User: My target is a universal stress protein from an Anaerolineae bacterium, and my binder is a 73-residue minibinder.

Target: MDVILCATGNGAQSRTVQSTAVETALQRQARLVFVHVVDLQQLGELDESLVPAARAELAWLGEAILRLAQDRARRQGVQTTSAILYGDVREALEGYMRAHPVTLLMMGAATSEEITGFARHVQDELGVAVEFVAA

Starting binder: SKKEVQKEALEIFKEFLKKVRKKLEKGEISEEKFIKLVDEIIPVLREVIKNGDDDGAVEILKKFFKEVFKKLQ

Predicted structure:
Amino acid sequence: MDVILCATGNGAQSRTVQSTAVETALQRQARLVFVHVVDLQQLGELDESLVPAARAELAWLGEAILRLAQDRARRQGVQTTSAILYGDVREALEGYMRAHPVTLLMMGAATSEEITGFARHVQDELGVAVEFVAA
Amino acid sequence: SKKEVQKEALEIFKEFLKKVRKKLEKGEISEEKFIKLVDEIIPVLREVIKNGDDDGAVEILKKFFKEVFKKLQ
């Protein structure tokens, strides 16, 4: 059975990625997993003593994002699961794919060599297809 | 100090999310509106965390969050 991993961002721009993932899951009769990566770097360099509090708030926001994604998928007849991951986005996604069967990774359109290189790495090393979805 | 500005900024962010969360739970705003508002807040919070070192930075953040929250009334 195919498993689609949908990288679900911290904002509205991931909406198209989510919709495409749901359509693909229906077409392939695949399982759909939404993931959100909590990356504290989006807040800049925090004093170490403040990291737990910042992480807690960003995790709660991530849970709200995932709940919205799952609600939309459910309305289209797609059952999903979700996960919160922590750390650098690429490292977190790779770690998930090494620990869980994934057939297809879906993410927002690549705009950098770092993201394009990550996709090639994932395809070559893990045998996971990668699709970039245009906004 | 920078650490104290960061601490206050996170408290302001926490209080903002708490208030918006209550409105979301009451159905007074949609989850999409909630996420869009947070998208507006995150860059400003990041700027204050990165560069703020005095009460002026905290006051800017408070005014901005107050204006954003006002749009939810």

What is the site like?

Reply: The target offers nonpolar side chains, including L43, L46, L50, W60, L61, I65 and L68, alongside acidic D47 and E57, basic R15, R67 and R72, and a loop from G9 to A12. All structures and binding effects here are computed, not measured.

User: Each trial starts from the working design, the best so far, which only an improvement replaces. In the binder's first helix, L10 touches target L50 and A54, and K14 touches target E57. In its second, E31 pairs with target R67. Do L10V, K14M and E31L make a better binder?

Reply: No, a worse one, as predicted. V10 hardly reaches target L50, while M14 meets target A53 and E57, and L31 rests against target R67 and L68. Shorter reach and the lost salt bridge may both matter.

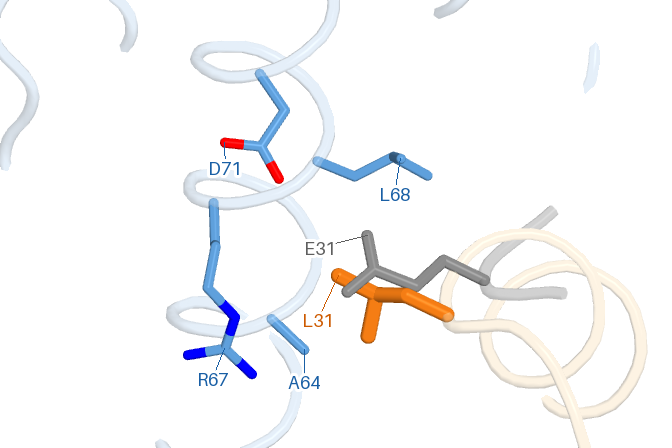
E31L near target R67, L68 and D71, with the old side chain gray, the new one orange and target residues blue. Here and below, any dashes link polar atoms that lie close in one sampled model; the text counts only contacts that most of the models share.

User: Binder K7 touches target L50, E31 pairs with target R67, and D39 hydrogen-bonds to target A12's backbone. Is K7F, E31F and D39N a downgrade?

Reply: No, essentially a lateral move in the predictions. F7 keeps target L50, F31 covers target A64, I65 and L68, and N39 bonds to target N10. New packing may offset the missing salt bridge.

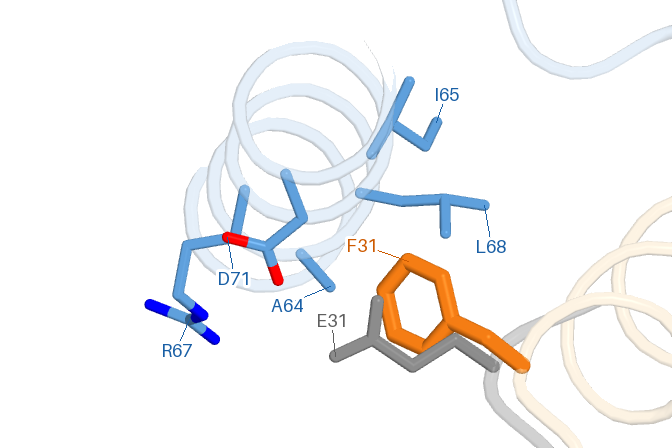
E31F beside target A64, I65, R67 and L68.

User: Binder K3 forms a salt bridge with target D47, and second-helix I35 touches target I65. Would binding suffer with K3Y and I35F?

Reply: No, predicted binding improves greatly, and both substitutions are kept. Y3 lies against target D47 and L50, while F35 reaches target G11, A12, R15 and I65. Binder L17, R21 and L24 also gain contacts, suggesting a snugger overall fit, though neither substitution can be credited alone.

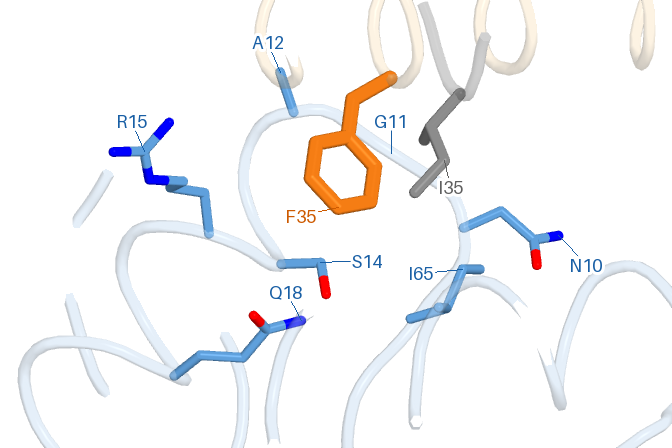
I35F among target G11, A12, R15 and I65.

User: Binder Y3 touches target D47 and L50, L10 touches target L50 and A54, and D39 holds target G11 and A12. Do Y3F, L10Y and D39Y raise, lower or preserve binding?

Reply: They lower predicted binding sharply. F3 keeps its partners, Y10 shifts to target A53, A54 and E57, and Y39 trades the backbone bond for contact with target N10. Binder F13 loses its contacts, perhaps displaced by the bulky Y10.

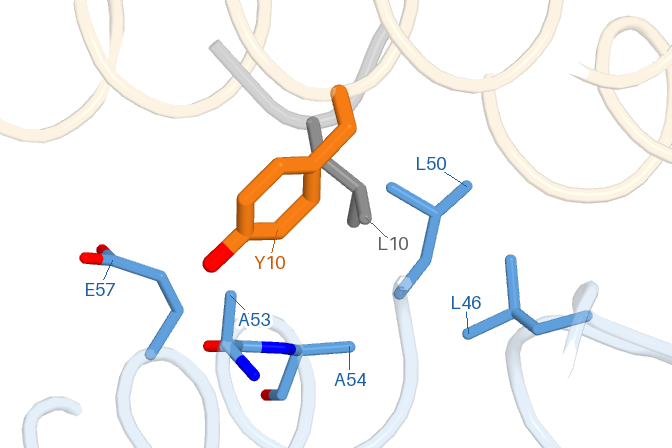
L10Y near target L50, A53, A54 and E57.

User: Binder Y3 and L10 share target L50, and L17 rests on target W60 and L61. Do Y3Q, L10M and L17Y improve the binder?

Reply: No, it is predicted to be far worse. No reliable bound arrangement emerges, so contacts cannot explain why.

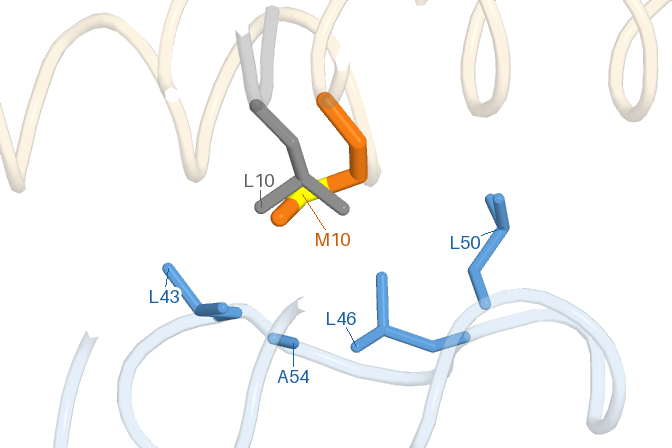
L10M with target L43, L46, L50 and A54.

User: In the binder's first helix, E15 has no lasting contact, K18 grazes target W60, and R21 touches target W60 and A64 near R67. Should E15G, K18R and R21L count as a downgrade?

Reply: No, a predicted upgrade, and all three join the working design. R18 forms a salt bridge with target E57 and leans on W60. L21 keeps the old packing without putting a positive charge beside target R67. Better charge matching is a plausible reason.

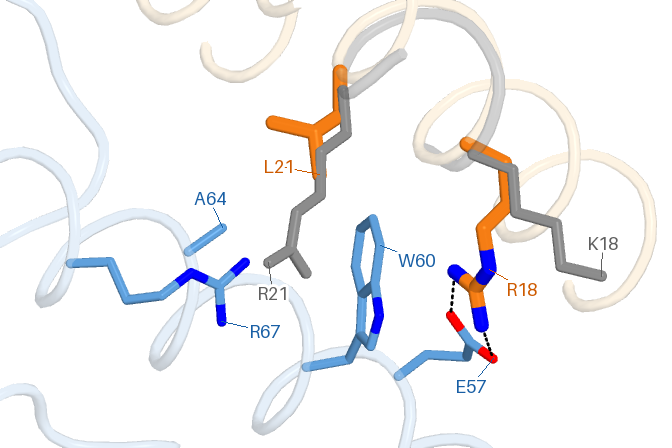
R21L and K18R beside target E57, W60, A64 and R67.

User: Binder Y3 touches target D47 and L50, L17 touches target W60 and L61, and V38 touches target N10 and L61. Would Y3D, L17F and V38H hurt binding?

Reply: Yes, predicted binding suffers badly. D3 puts a negative charge beside target D47, F17 only brushes its partners, and H38 loses target L61. Repulsion and poorer nonpolar packing probably combine.

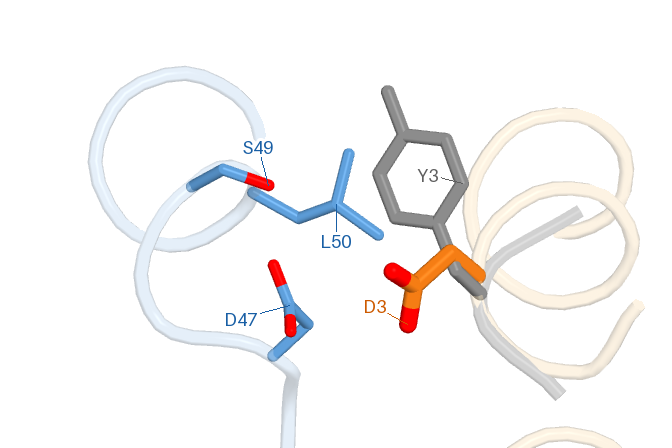
Y3D near target D47, S49 and L50.

User: Binder Q6 bonds to the backbone of target E45 and D47, R18 pairs with target E57, and E32 grazes target R15. Which way do Q6V, R18A and E32Y move binding?

Reply: They lower it in the predictions. V6 touches target L50, A18 keeps target W60, and Y32 still only grazes target R15. The valine and alanine side chains cannot supply the backbone bonds or salt bridge, which may explain the decline.

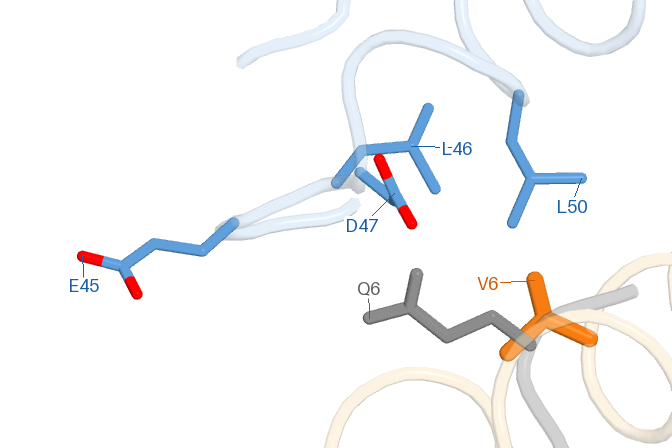
Q6V beside target E45, L46, D47 and L50.

User: Binder L17 sits on target W60 and L61, F35 on target I65, and I49 on target L43 and L46. Do L17I, F35W and I49K make a better binder?

Reply: No, a much worse one by prediction, with no dependable pose. Tryptophan may be too large, or lysine unsuited to the leucine patch, but no contacts confirm either idea.

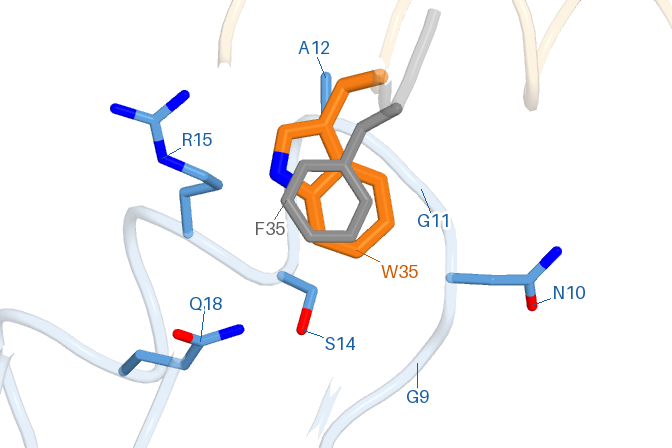
F35W laid onto the earlier design's pose, near target G11, A12, S14 and R15.

User: Binder R18 pairs with target E57, F35 touches target I65, and V38 touches target N10 and L61. Is R18V, F35I and V38S a step down?

Reply: No, a predicted step sideways. V18 keeps target W60, I35 meets target G11 and R15, and S38 keeps target L61. New contacts, including binder E31's salt bridge with target R75, may compensate. Neither R18 nor F35 appears indispensable.

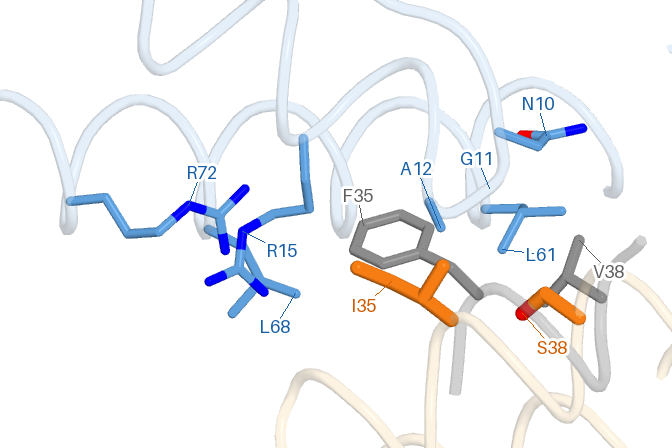
F35I and V38S among target N10, G11, R15 and L61.

User: Binder Y3 touches target D47 and L50, K7 touches target L50, and E31 now pairs with target R72. Would binding suffer with Y3T, K7T and E31Q?

Reply: No, it is expected to hold steady. T3 hydrogen-bonds to target D47 and keeps L50, which T7 only skims, while Q31 bonds to target R72. These hydrogen bonds may replace what is lost.

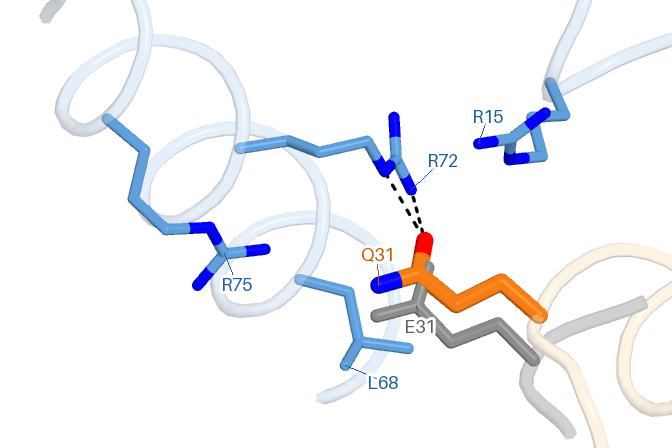
E31Q near target R15, L68 and R72.

User: Binder R18 pairs with target E57, L21 touches target W60 and A64, and second-helix R46 bonds to the backbone of target Q41 and Q42. Do R18K, L21R and R46K raise, lower or preserve binding?

Reply: They lower computed binding greatly. K18 has no stable contact, R21 keeps only target W60, and K46 touches target Q42 and L43 without the backbone bonds. Binder L17 also loses target L61, so the first helix may be loosening.

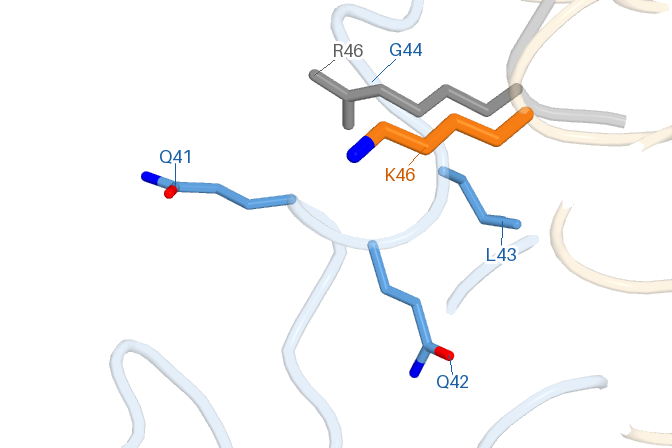
R46K beside target Q41, Q42 and L43.

User: Binder D39 now touches only target G11. Does D39E alone make a better binder?

Reply: Yes, the predictions say it does, and it is carried forward. E39 lies against target G11 and A12 and bonds to A12's backbone. The charge is unchanged, so the extra methylene probably helps the carboxylate reach the loop.

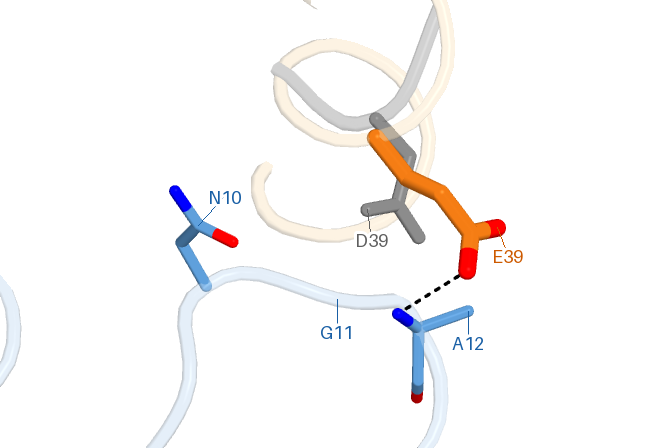
D39E at target N10, G11 and A12.

User: Binder E31 now pairs with target R15 and R72, E32 with target R15, and R46 still bonds to the target's backbone. Is E31V, E32D and R46K a downgrade?

Reply: No, it is modelled as about level. V31 touches target R15 and L68, D32 keeps its salt bridge, and K46 loses the backbone bonds. Packing may again stand in for charge at position 31.

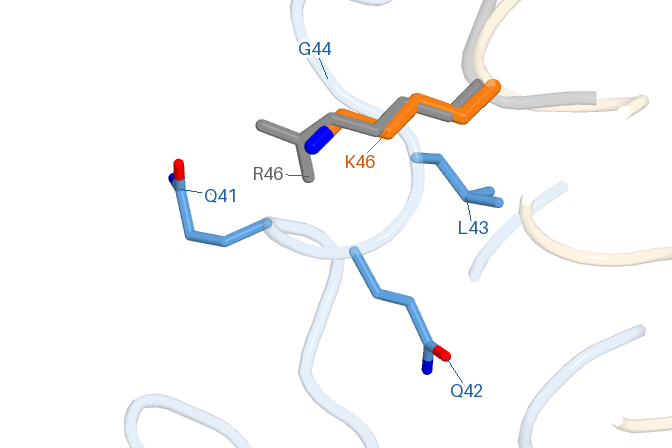
R46K with target Q41 through G44.

User: Would R46K by itself hurt, given that arginine's bonds to target Q41 and Q42?

Reply: No, predicted binding holds. K46 rests on target L43 and G44, so those bonds seem dispensable. This suggests that the earlier drop with R18K, L21R and R46K owes more to positions 18 and 21, although that design lacks E39.

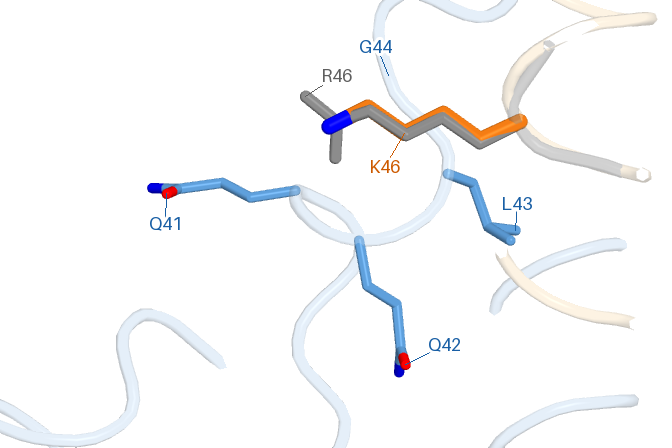
R46K near target Q42, L43 and G44.

User: Binder K14 touches target E57, E31 pairs with target R15 and R72, and I49 touches target L43 and L46. What do K14M, E31R and I49V do to binding?

Reply: They lower it steeply in the predictions. M14 meets target E57 and W60, R31 bonds to target Q18 but sits near positive R72, and V49 loses target L43. Binder F13 and L17 also shed contacts. Repulsion and thinner packing are likely contributors.

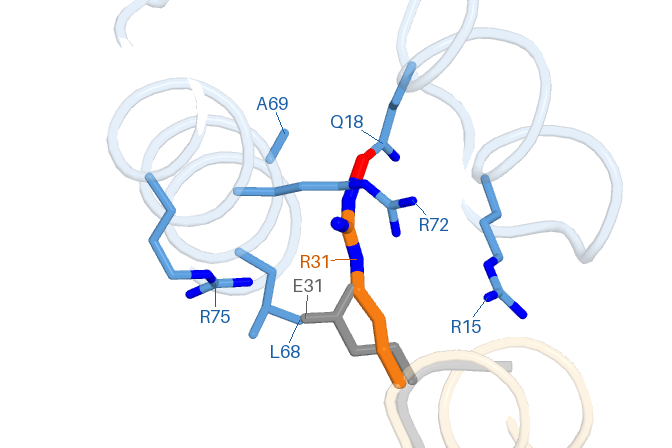
E31R among target R15, Q18, L68 and R72.

User: Binder L10 touches target L50 and A54, and V38 touches target N10 and L61. Do L10M and V38I improve the binder?

Reply: No, it is predicted to be no different. M10 retains target A54 and I38 keeps valine's partners, so similar nonpolar side chains seem tolerated.

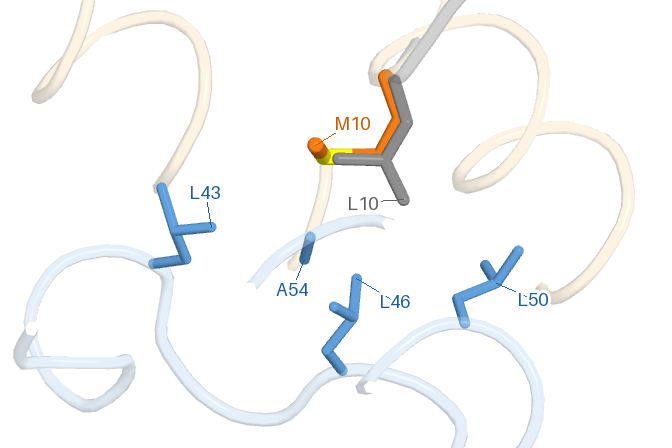
L10M near target L50 and A54.

User: Binder K19 in the first helix and K70 in the third make no lasting target contact, while E32 pairs with target R15. Is K19F, E32D and K70A a downgrade?

Reply: No, a predicted upgrade, and it becomes the working design. D32 keeps the salt bridge, binder E31 gains packing against target R15, and F35 gains target A12. The contacts do not clearly explain the improvement, since F19 and A70 still have no steady partners.

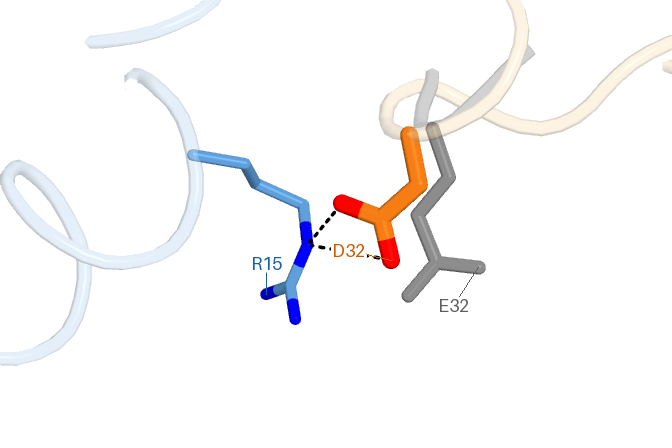
E32D beside target R15.

User: Binder K14 touches target E57, V38 touches target N10 and L61, and E39 bonds to target A12's backbone. Would binding suffer with K14R, V38Y and E39A?

Reply: Yes, predicted binding suffers greatly. R14 gains a salt bridge with target E57 and Y38 bonds to target N10 and Q42, but A39 lets go of the loop and binder F35 loses target A12. Losing that hold, perhaps with crowding from tyrosine, may outweigh the new bonds.

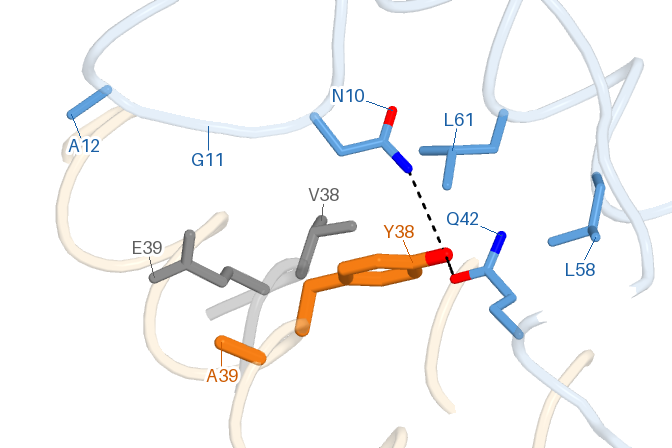
V38Y and E39A near target N10, A12, Q42 and L61.

User: Which design is best overall?

Reply: The one carrying K3Y, E15G, K18R, K19F, R21L, E32D, I35F, D39E and K70A. It is predicted to be far better than the start, with a confidently modelled interface.

Its sequence is: SKYEVQKEALEIFKGFLRFVLKKLEKGEISEDKFFKLVEEIIPVLREVIKNGDDDGAVEILKKFFKEVFAKLQ

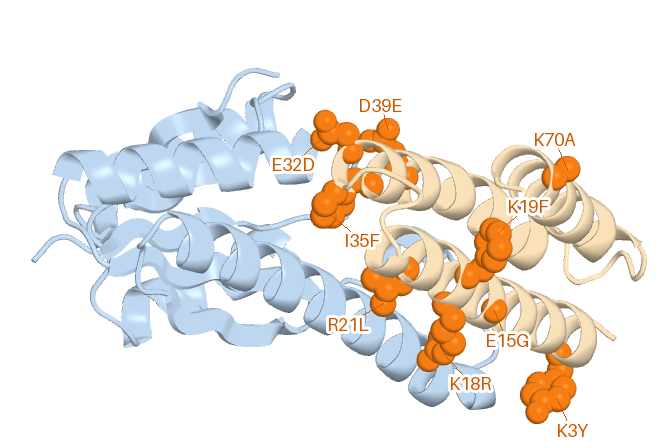
The final complex, with the target pale blue, the binder pale orange and side chains that differ from the start as orange spheres.

User: What does this target want from a binder?

Reply: The predictions favor a largely nonpolar face on the first helix, with binder L10, F13, L17, L21 and L24 following the target from L50 to L68. Around it, Y3 covers target D47 and L50, Q6 bonds to the nearby target backbone, R18 pairs with target E57, and E25 with target R67.

On the second helix, they favor glutamate at 39 reaching target A12's backbone, the only gain traced to a single substitution. Binder F35 and a modestly sized residue at 38 sit by the same loop, acidic residues at 31 and 32 meet target R72 and R15, and I49 covers target L43 and L46. Position 31 can accept some neutral side chains, and 46 accepts lysine.

The warnings come from combined substitutions, so they are less certain. The predictions disfavor designs with an acid at binder position 3, a positive charge at 31 or 49, rings at 10, 17 or 38, or side chains at 6 and 39 that give up their bonds to the target's backbone.